# Design review of an antibody Fv against a probable Fe(2+)-trafficking protein

A helical lysine, paired with two acidic binder side chains in the starting model, marked this site on the probable Fe(2+)-trafficking protein of Baumannia cicadellinicola subsp. Homalodisca coagulata. All structures and binding effects here came from computational prediction, not laboratory measurement.

Target sequence: MSKNIYCVFLRKQAEGQDFQSYPGELGKHIFNNISKEAWAKWQQKQTMLINENKLNLISNTDRNFLEKEMIKFLFKS

Starting Fv: VH: QITLKESGPTLVKPTQTLTLTCTVSGFSLTSYGVNWIRQPPGKALEWLGVIKKKGKKEYNAAFMSRLTITKDNSKNQVVLTMNNMDPVDTATYYCARGDLPDTDGIFAYWGQGTLVTVSS VL: DIQMTQSPSSLSASVGDRVTITCKASQDVLYELAWYQQKPGKAPKLLIYDAKKRYTGVPDRFSGSGYGTDFTFTISSLQPEDIATYFCQQDLRDPLTFGQGTKLEIK

HC and LC denote the binder's heavy and light chains, each numbered sequentially rather than by an antibody scheme. The parent sequence means the best design at the time of each step.

Initially, LC E32 and D50 formed salt bridges with that lysine, target K68, while LC L30 lay against target H29, I71 and F75.

## Step 1: LC E to L at position 32, R to E at position 93

These mutations left the predicted hold on the target about as it was, and neither was kept. LC L32 replaced the salt bridge to target K68 with packing and still touched I71. LC E93 lost the arginine's hydrogen bond to the target F75 backbone, while LC D94 gained a salt bridge to target K76. Gains and losses may have cancelled.

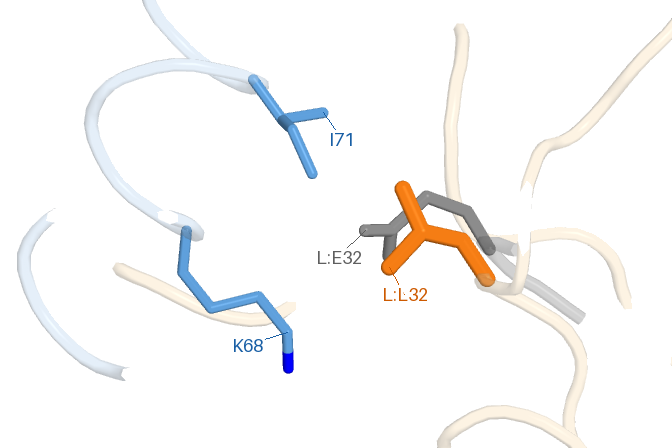
LC E to L at position 32, with the old side chain gray, the new one orange, and target K68 and I71 blue. These views use one predicted model apiece and draw its polar contacts as dashes; a bond that most other predictions lack is treated as absent in the text.

## Step 2: LC R to W at position 93

The computed binding verdict on this mutation was unfavorable. Tryptophan only grazed target F75, whose backbone the arginine had hydrogen-bonded, and LC L30 lost contact with target I71. A new hydrogen bond from LC Y67 to the target E25 backbone apparently did not compensate.

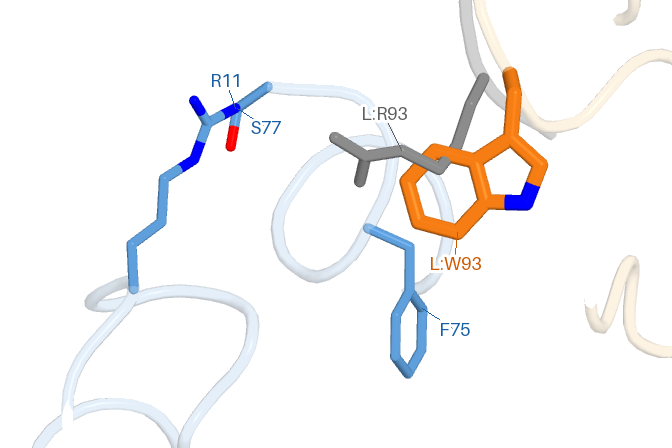
LC R to W at position 93, with target R11, F75 and S77.

## Step 3: LC D to E at position 50, L to I at position 92

With this pair, modelled engagement was impaired. LC E50 kept the salt bridge to target K68, and LC I92 rested on target F75, which leucine had only brushed. However, LC L30 left target I71 and LC R93 lost its backbone hydrogen bond, suggesting that even conservative mutations could unsettle their neighbors.

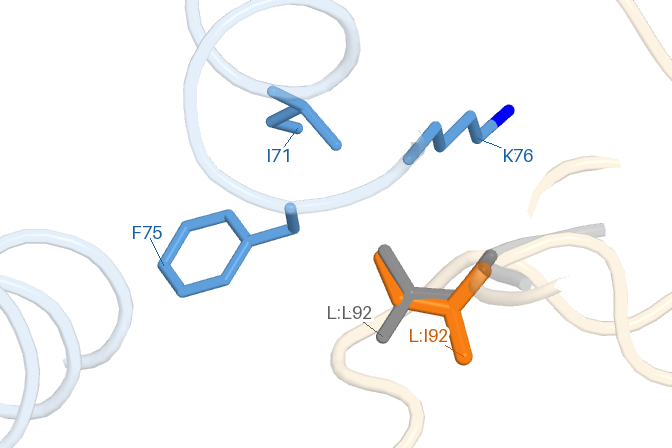
LC L to I at position 92, with target I71, F75 and K76.

## Step 4: HC T to Y at position 103, LC L to Q at position 30

Against the parent sequence, these mutations sharply lowered predicted affinity. HC T103 had touched target K68, and LC L30 the largely hydrophobic patch of target H29, I71 and F75. The variant could not be placed reliably, so no new contacts were available to explain the loss.

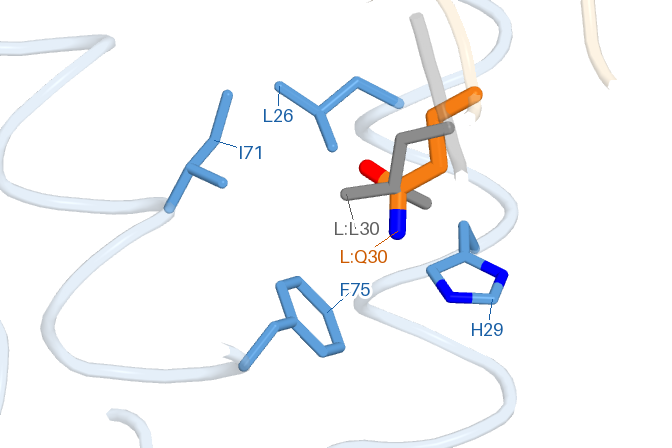
LC L to Q at position 30, with target L26, H29, I71 and F75.

## Step 5: HC T to E at position 103, LC D to K at position 28

Given these mutations, the binder was expected to bind worse. HC E103 made no lasting contact, although its charge complemented the threonine's former partner, target K68. LC K28 lost the aspartate's hydrogen bond to target H29, and LC L30 slipped off target I71. Neither mutation could be blamed alone.

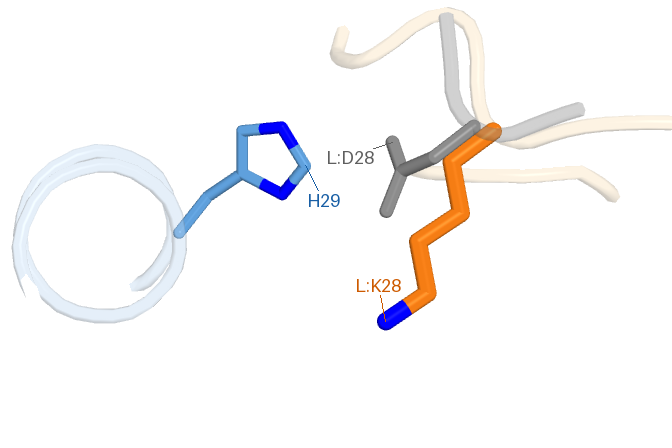
LC D to K at position 28, with target H29.

## Step 6: LC D to A at position 28

This mutation left the modelled hold essentially unchanged and was not kept. Alanine gave up the hydrogen bond to target H29, which therefore seemed dispensable. Possibly in compensation, LC Y67 settled against target L26 and H29, and LC D94 paired with target K76.

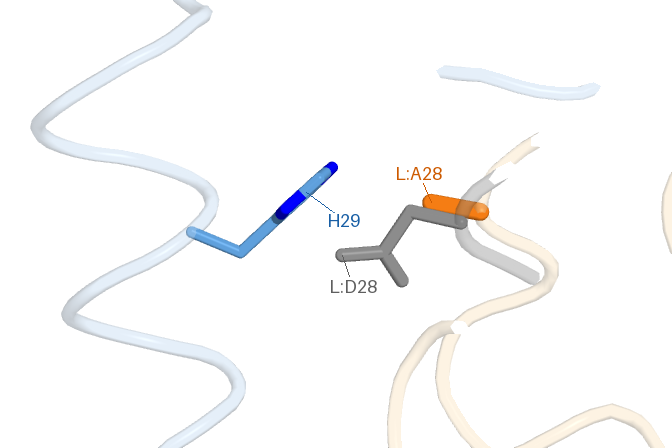
LC D to A at position 28, with target H29.

## Step 7: LC L to V at position 30

The predicted verdict was a slight improvement, and this variant became the parent sequence. The shorter, branched valine retained contact with target H29, I71 and F75. LC Y67 gained packing against target L26 and H29, while LC D28 lost its packing on that histidine. A compact hydrophobic residue may have let its neighbors fit better.

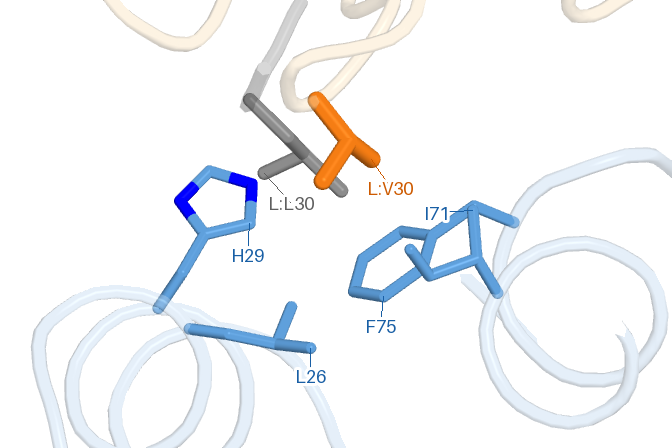
LC L to V at position 30, with target L26, H29, I71 and F75.

## Step 8: LC R to W at position 93

When the new parent sequence took on this mutation, predicted engagement was preserved, and arginine stayed. Tryptophan exchanged hydrogen bonds to the backbone of target F75 and K76 for packing on both, contacts that LC L92 lost. HC D102 also reached target N64 and K68. The contrast with step 2 suggested that this mutation's effect depended on its background.

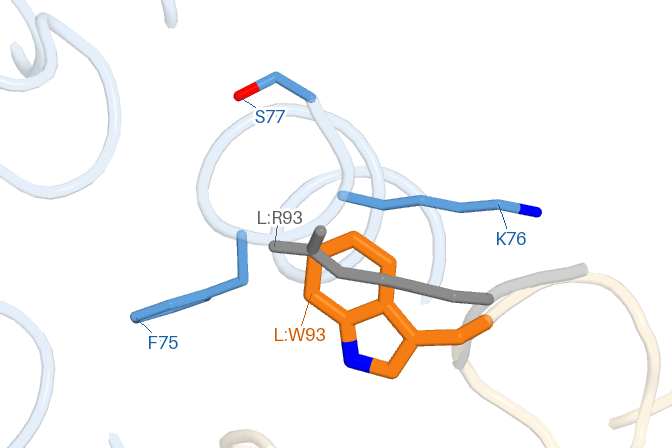
LC R to W at position 93, with target F75, K76 and S77.

## Step 9: LC L to Q at position 92

Relative to the parent sequence, this mutation lowered computed affinity. Leucine had lain against target F75 and K76, whereas glutamine scarcely reached them, and LC V30 lost target H29. A polar amide was probably a poor partner for an aromatic ring and a lysine's hydrocarbon stem.

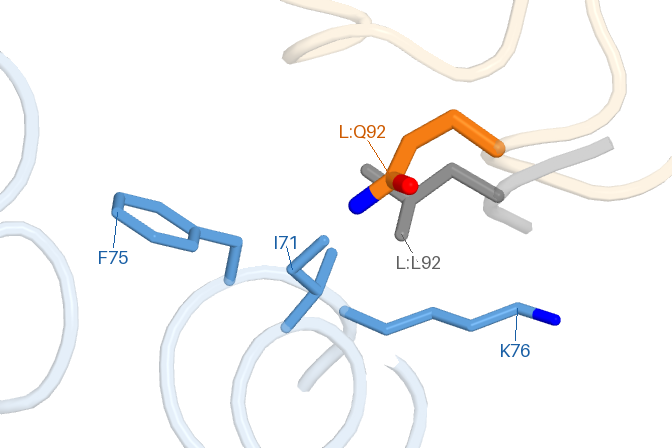
LC L to Q at position 92, with target I71, F75 and K76.

## Step 10: LC Y to R at position 31

With this mutation, the binder was predicted to bind much as before, so tyrosine stayed. Arginine turned the hydrogen bond with target E67 into a salt bridge and maintained contact with I71. Both side chains offered a polar tip and a surface for packing, which may explain their equivalence.

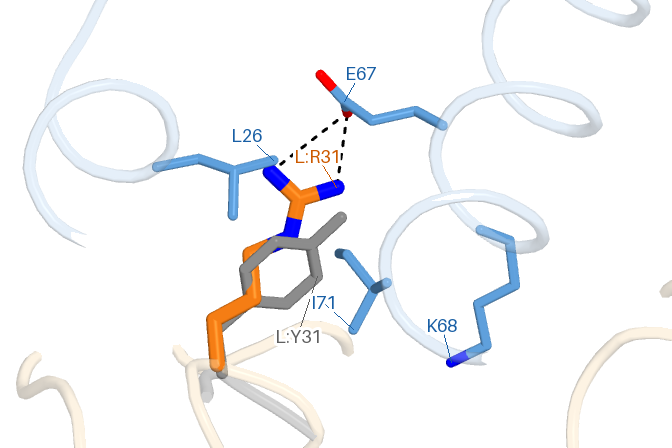
LC Y to R at position 31, with target L26, E67, K68 and I71.

## Step 11: LC E to W at position 32, R to E at position 93

These mutations left the predicted hold looser. The binder adopted a different pose, with LC W32 against target N64, E67 and K68, lacking the former salt bridge and I71 contact. LC E93 lost the hydrogen bonds to the backbone of target F75 and K76. Tryptophan's bulk, the charge reversal, or both could have driven the shift.

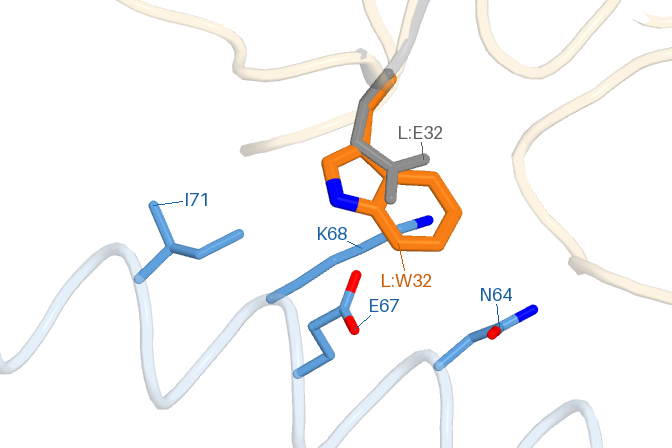
LC E to W at position 32, with the old binder laid onto the new pose beside target N64, E67, K68 and I71.

## Step 12: LC E to L at position 32, D to T at position 94

The computed verdict was improved binding, and both mutations entered the parent sequence. LC L32 gave up the salt bridge but lay against target K68, I71 and K72, plausibly suiting the isoleucine and the lysines' nonpolar stems. LC Y31 gained contact with target K68, and LC L92 with target I71. LC position 94 had no stable contact before or after, but its contribution could not be excluded.

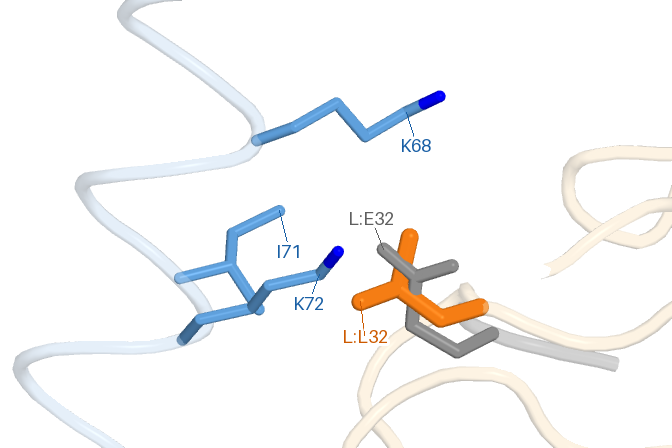
LC E to L at position 32, with target K68, I71 and K72.

## Step 13: HC D to Q at position 102, LC D to Y at position 28

With this pair, modelled engagement was severely impaired. HC Q102 gained contact with target F65, while LC Y28 touched target H29 without the earlier hydrogen bond. LC V30, Y31 and Y67 each lost packing, and HC K52 approached the like-charged target K76. These changes probably outweighed a new salt bridge between LC D91 and target K68.

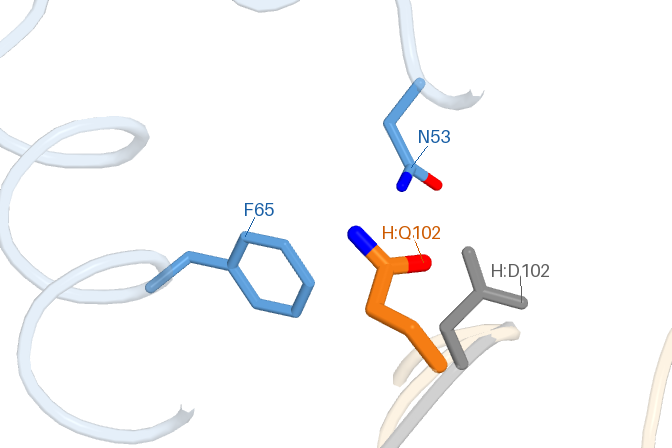
HC D to Q at position 102, with the old binder laid onto the new pose beside target N53 and F65.

## Step 14: HC K to T at position 57, LC R to H at position 93

With the parent sequence as baseline, these mutations raised predicted affinity, and both were carried forward. LC H93 still rested on target K76, but traded arginine's hydrogen bond to that backbone for bonds to the backbone and side chain of target S77. HC position 57 made no persistent contact in either form. Histidine offered the more visible explanation, though it was never tested alone.

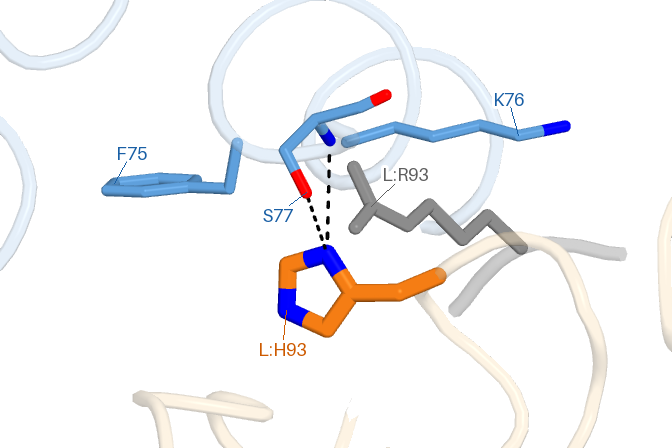
LC R to H at position 93, with target F75, K76 and S77.

## Step 15: LC L to W at position 32

Given this mutation, the binder was expected to bind worse. Tryptophan touched target K68, I71 and K72 just as leucine had, and further contacts appeared elsewhere, so the contacts did not explain the decline. The large, rigid ring may have fitted less comfortably.

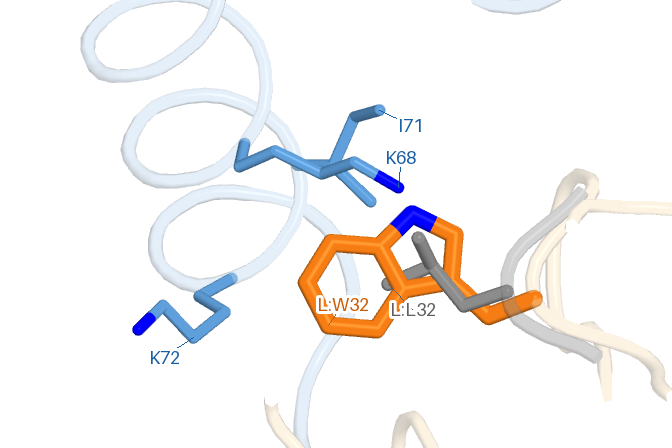
LC L to W at position 32, with target K68, I71 and K72.

## Step 16: HC E to D at position 58, T to I at position 103

These mutations left the computed hold about where it was and were not kept. HC D58 lost a marginal contact with target K76. HC I103 retained target F65, added E69 and K72, and hydrogen-bonded to the latter through its own backbone. The broader contact brought no clear predicted benefit.

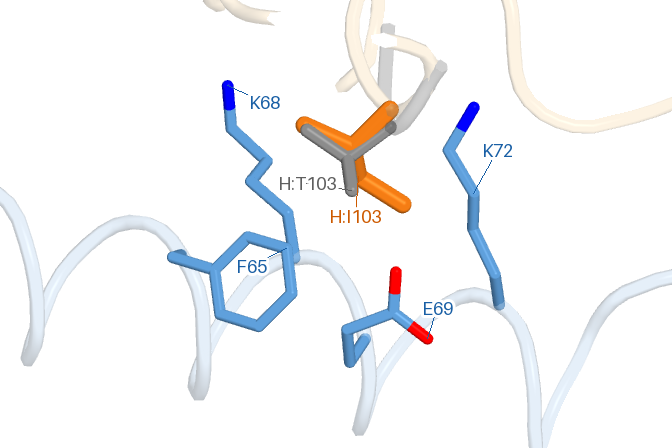
HC T to I at position 103, with target F65, K68, E69 and K72.

## The final design and what the predictions favored

The best design came from step 14 and was predicted to bind far better than the start. Its LC carried L to V at position 30, E to L at position 32, R to H at position 93 and D to T at position 94; its HC carried K to T at position 57.

Final Fv: VH: QITLKESGPTLVKPTQTLTLTCTVSGFSLTSYGVNWIRQPPGKALEWLGVIKKKGKTEYNAAFMSRLTITKDNSKNQVVLTMNNMDPVDTATYYCARGDLPDTDGIFAYWGQGTLVTVSS VL: DIQMTQSPSSLSASVGDRVTITCKASQDVVYLLAWYQQKPGKAPKLLIYDAKKRYTGVPDRFSGSGYGTDFTFTISSLQPEDIATYFCQQDLHTPLTFGQGTKLEIK

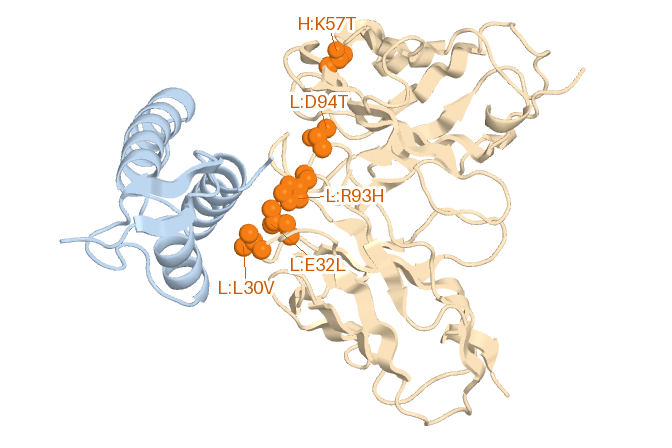
The final complex, with the target pale blue, the binder pale orange, and side chains that differ from the start as orange spheres.

The predictions favored an LC-led interface, with modestly sized aliphatic residues around target I71, F75 and the neighboring lysine stems: valine at LC position 30 and leucines at 32 and 92. Polar contacts bordered this core, with LC D50 pairing with target K68, tyrosine or arginine at LC position 31 meeting target E67, and LC H93 bonding to target S77. The HC contributed little direct contact beyond its T103 on target F65.

The predictions argued against tryptophan at LC position 32 and glutamine at LC position 92. Glutamine at LC position 30, isoleucine at 92, and lysine or tyrosine at 28 also warranted caution, although each was tested only alongside another mutation. Overall, the models favored a close nonpolar fit over added bulk.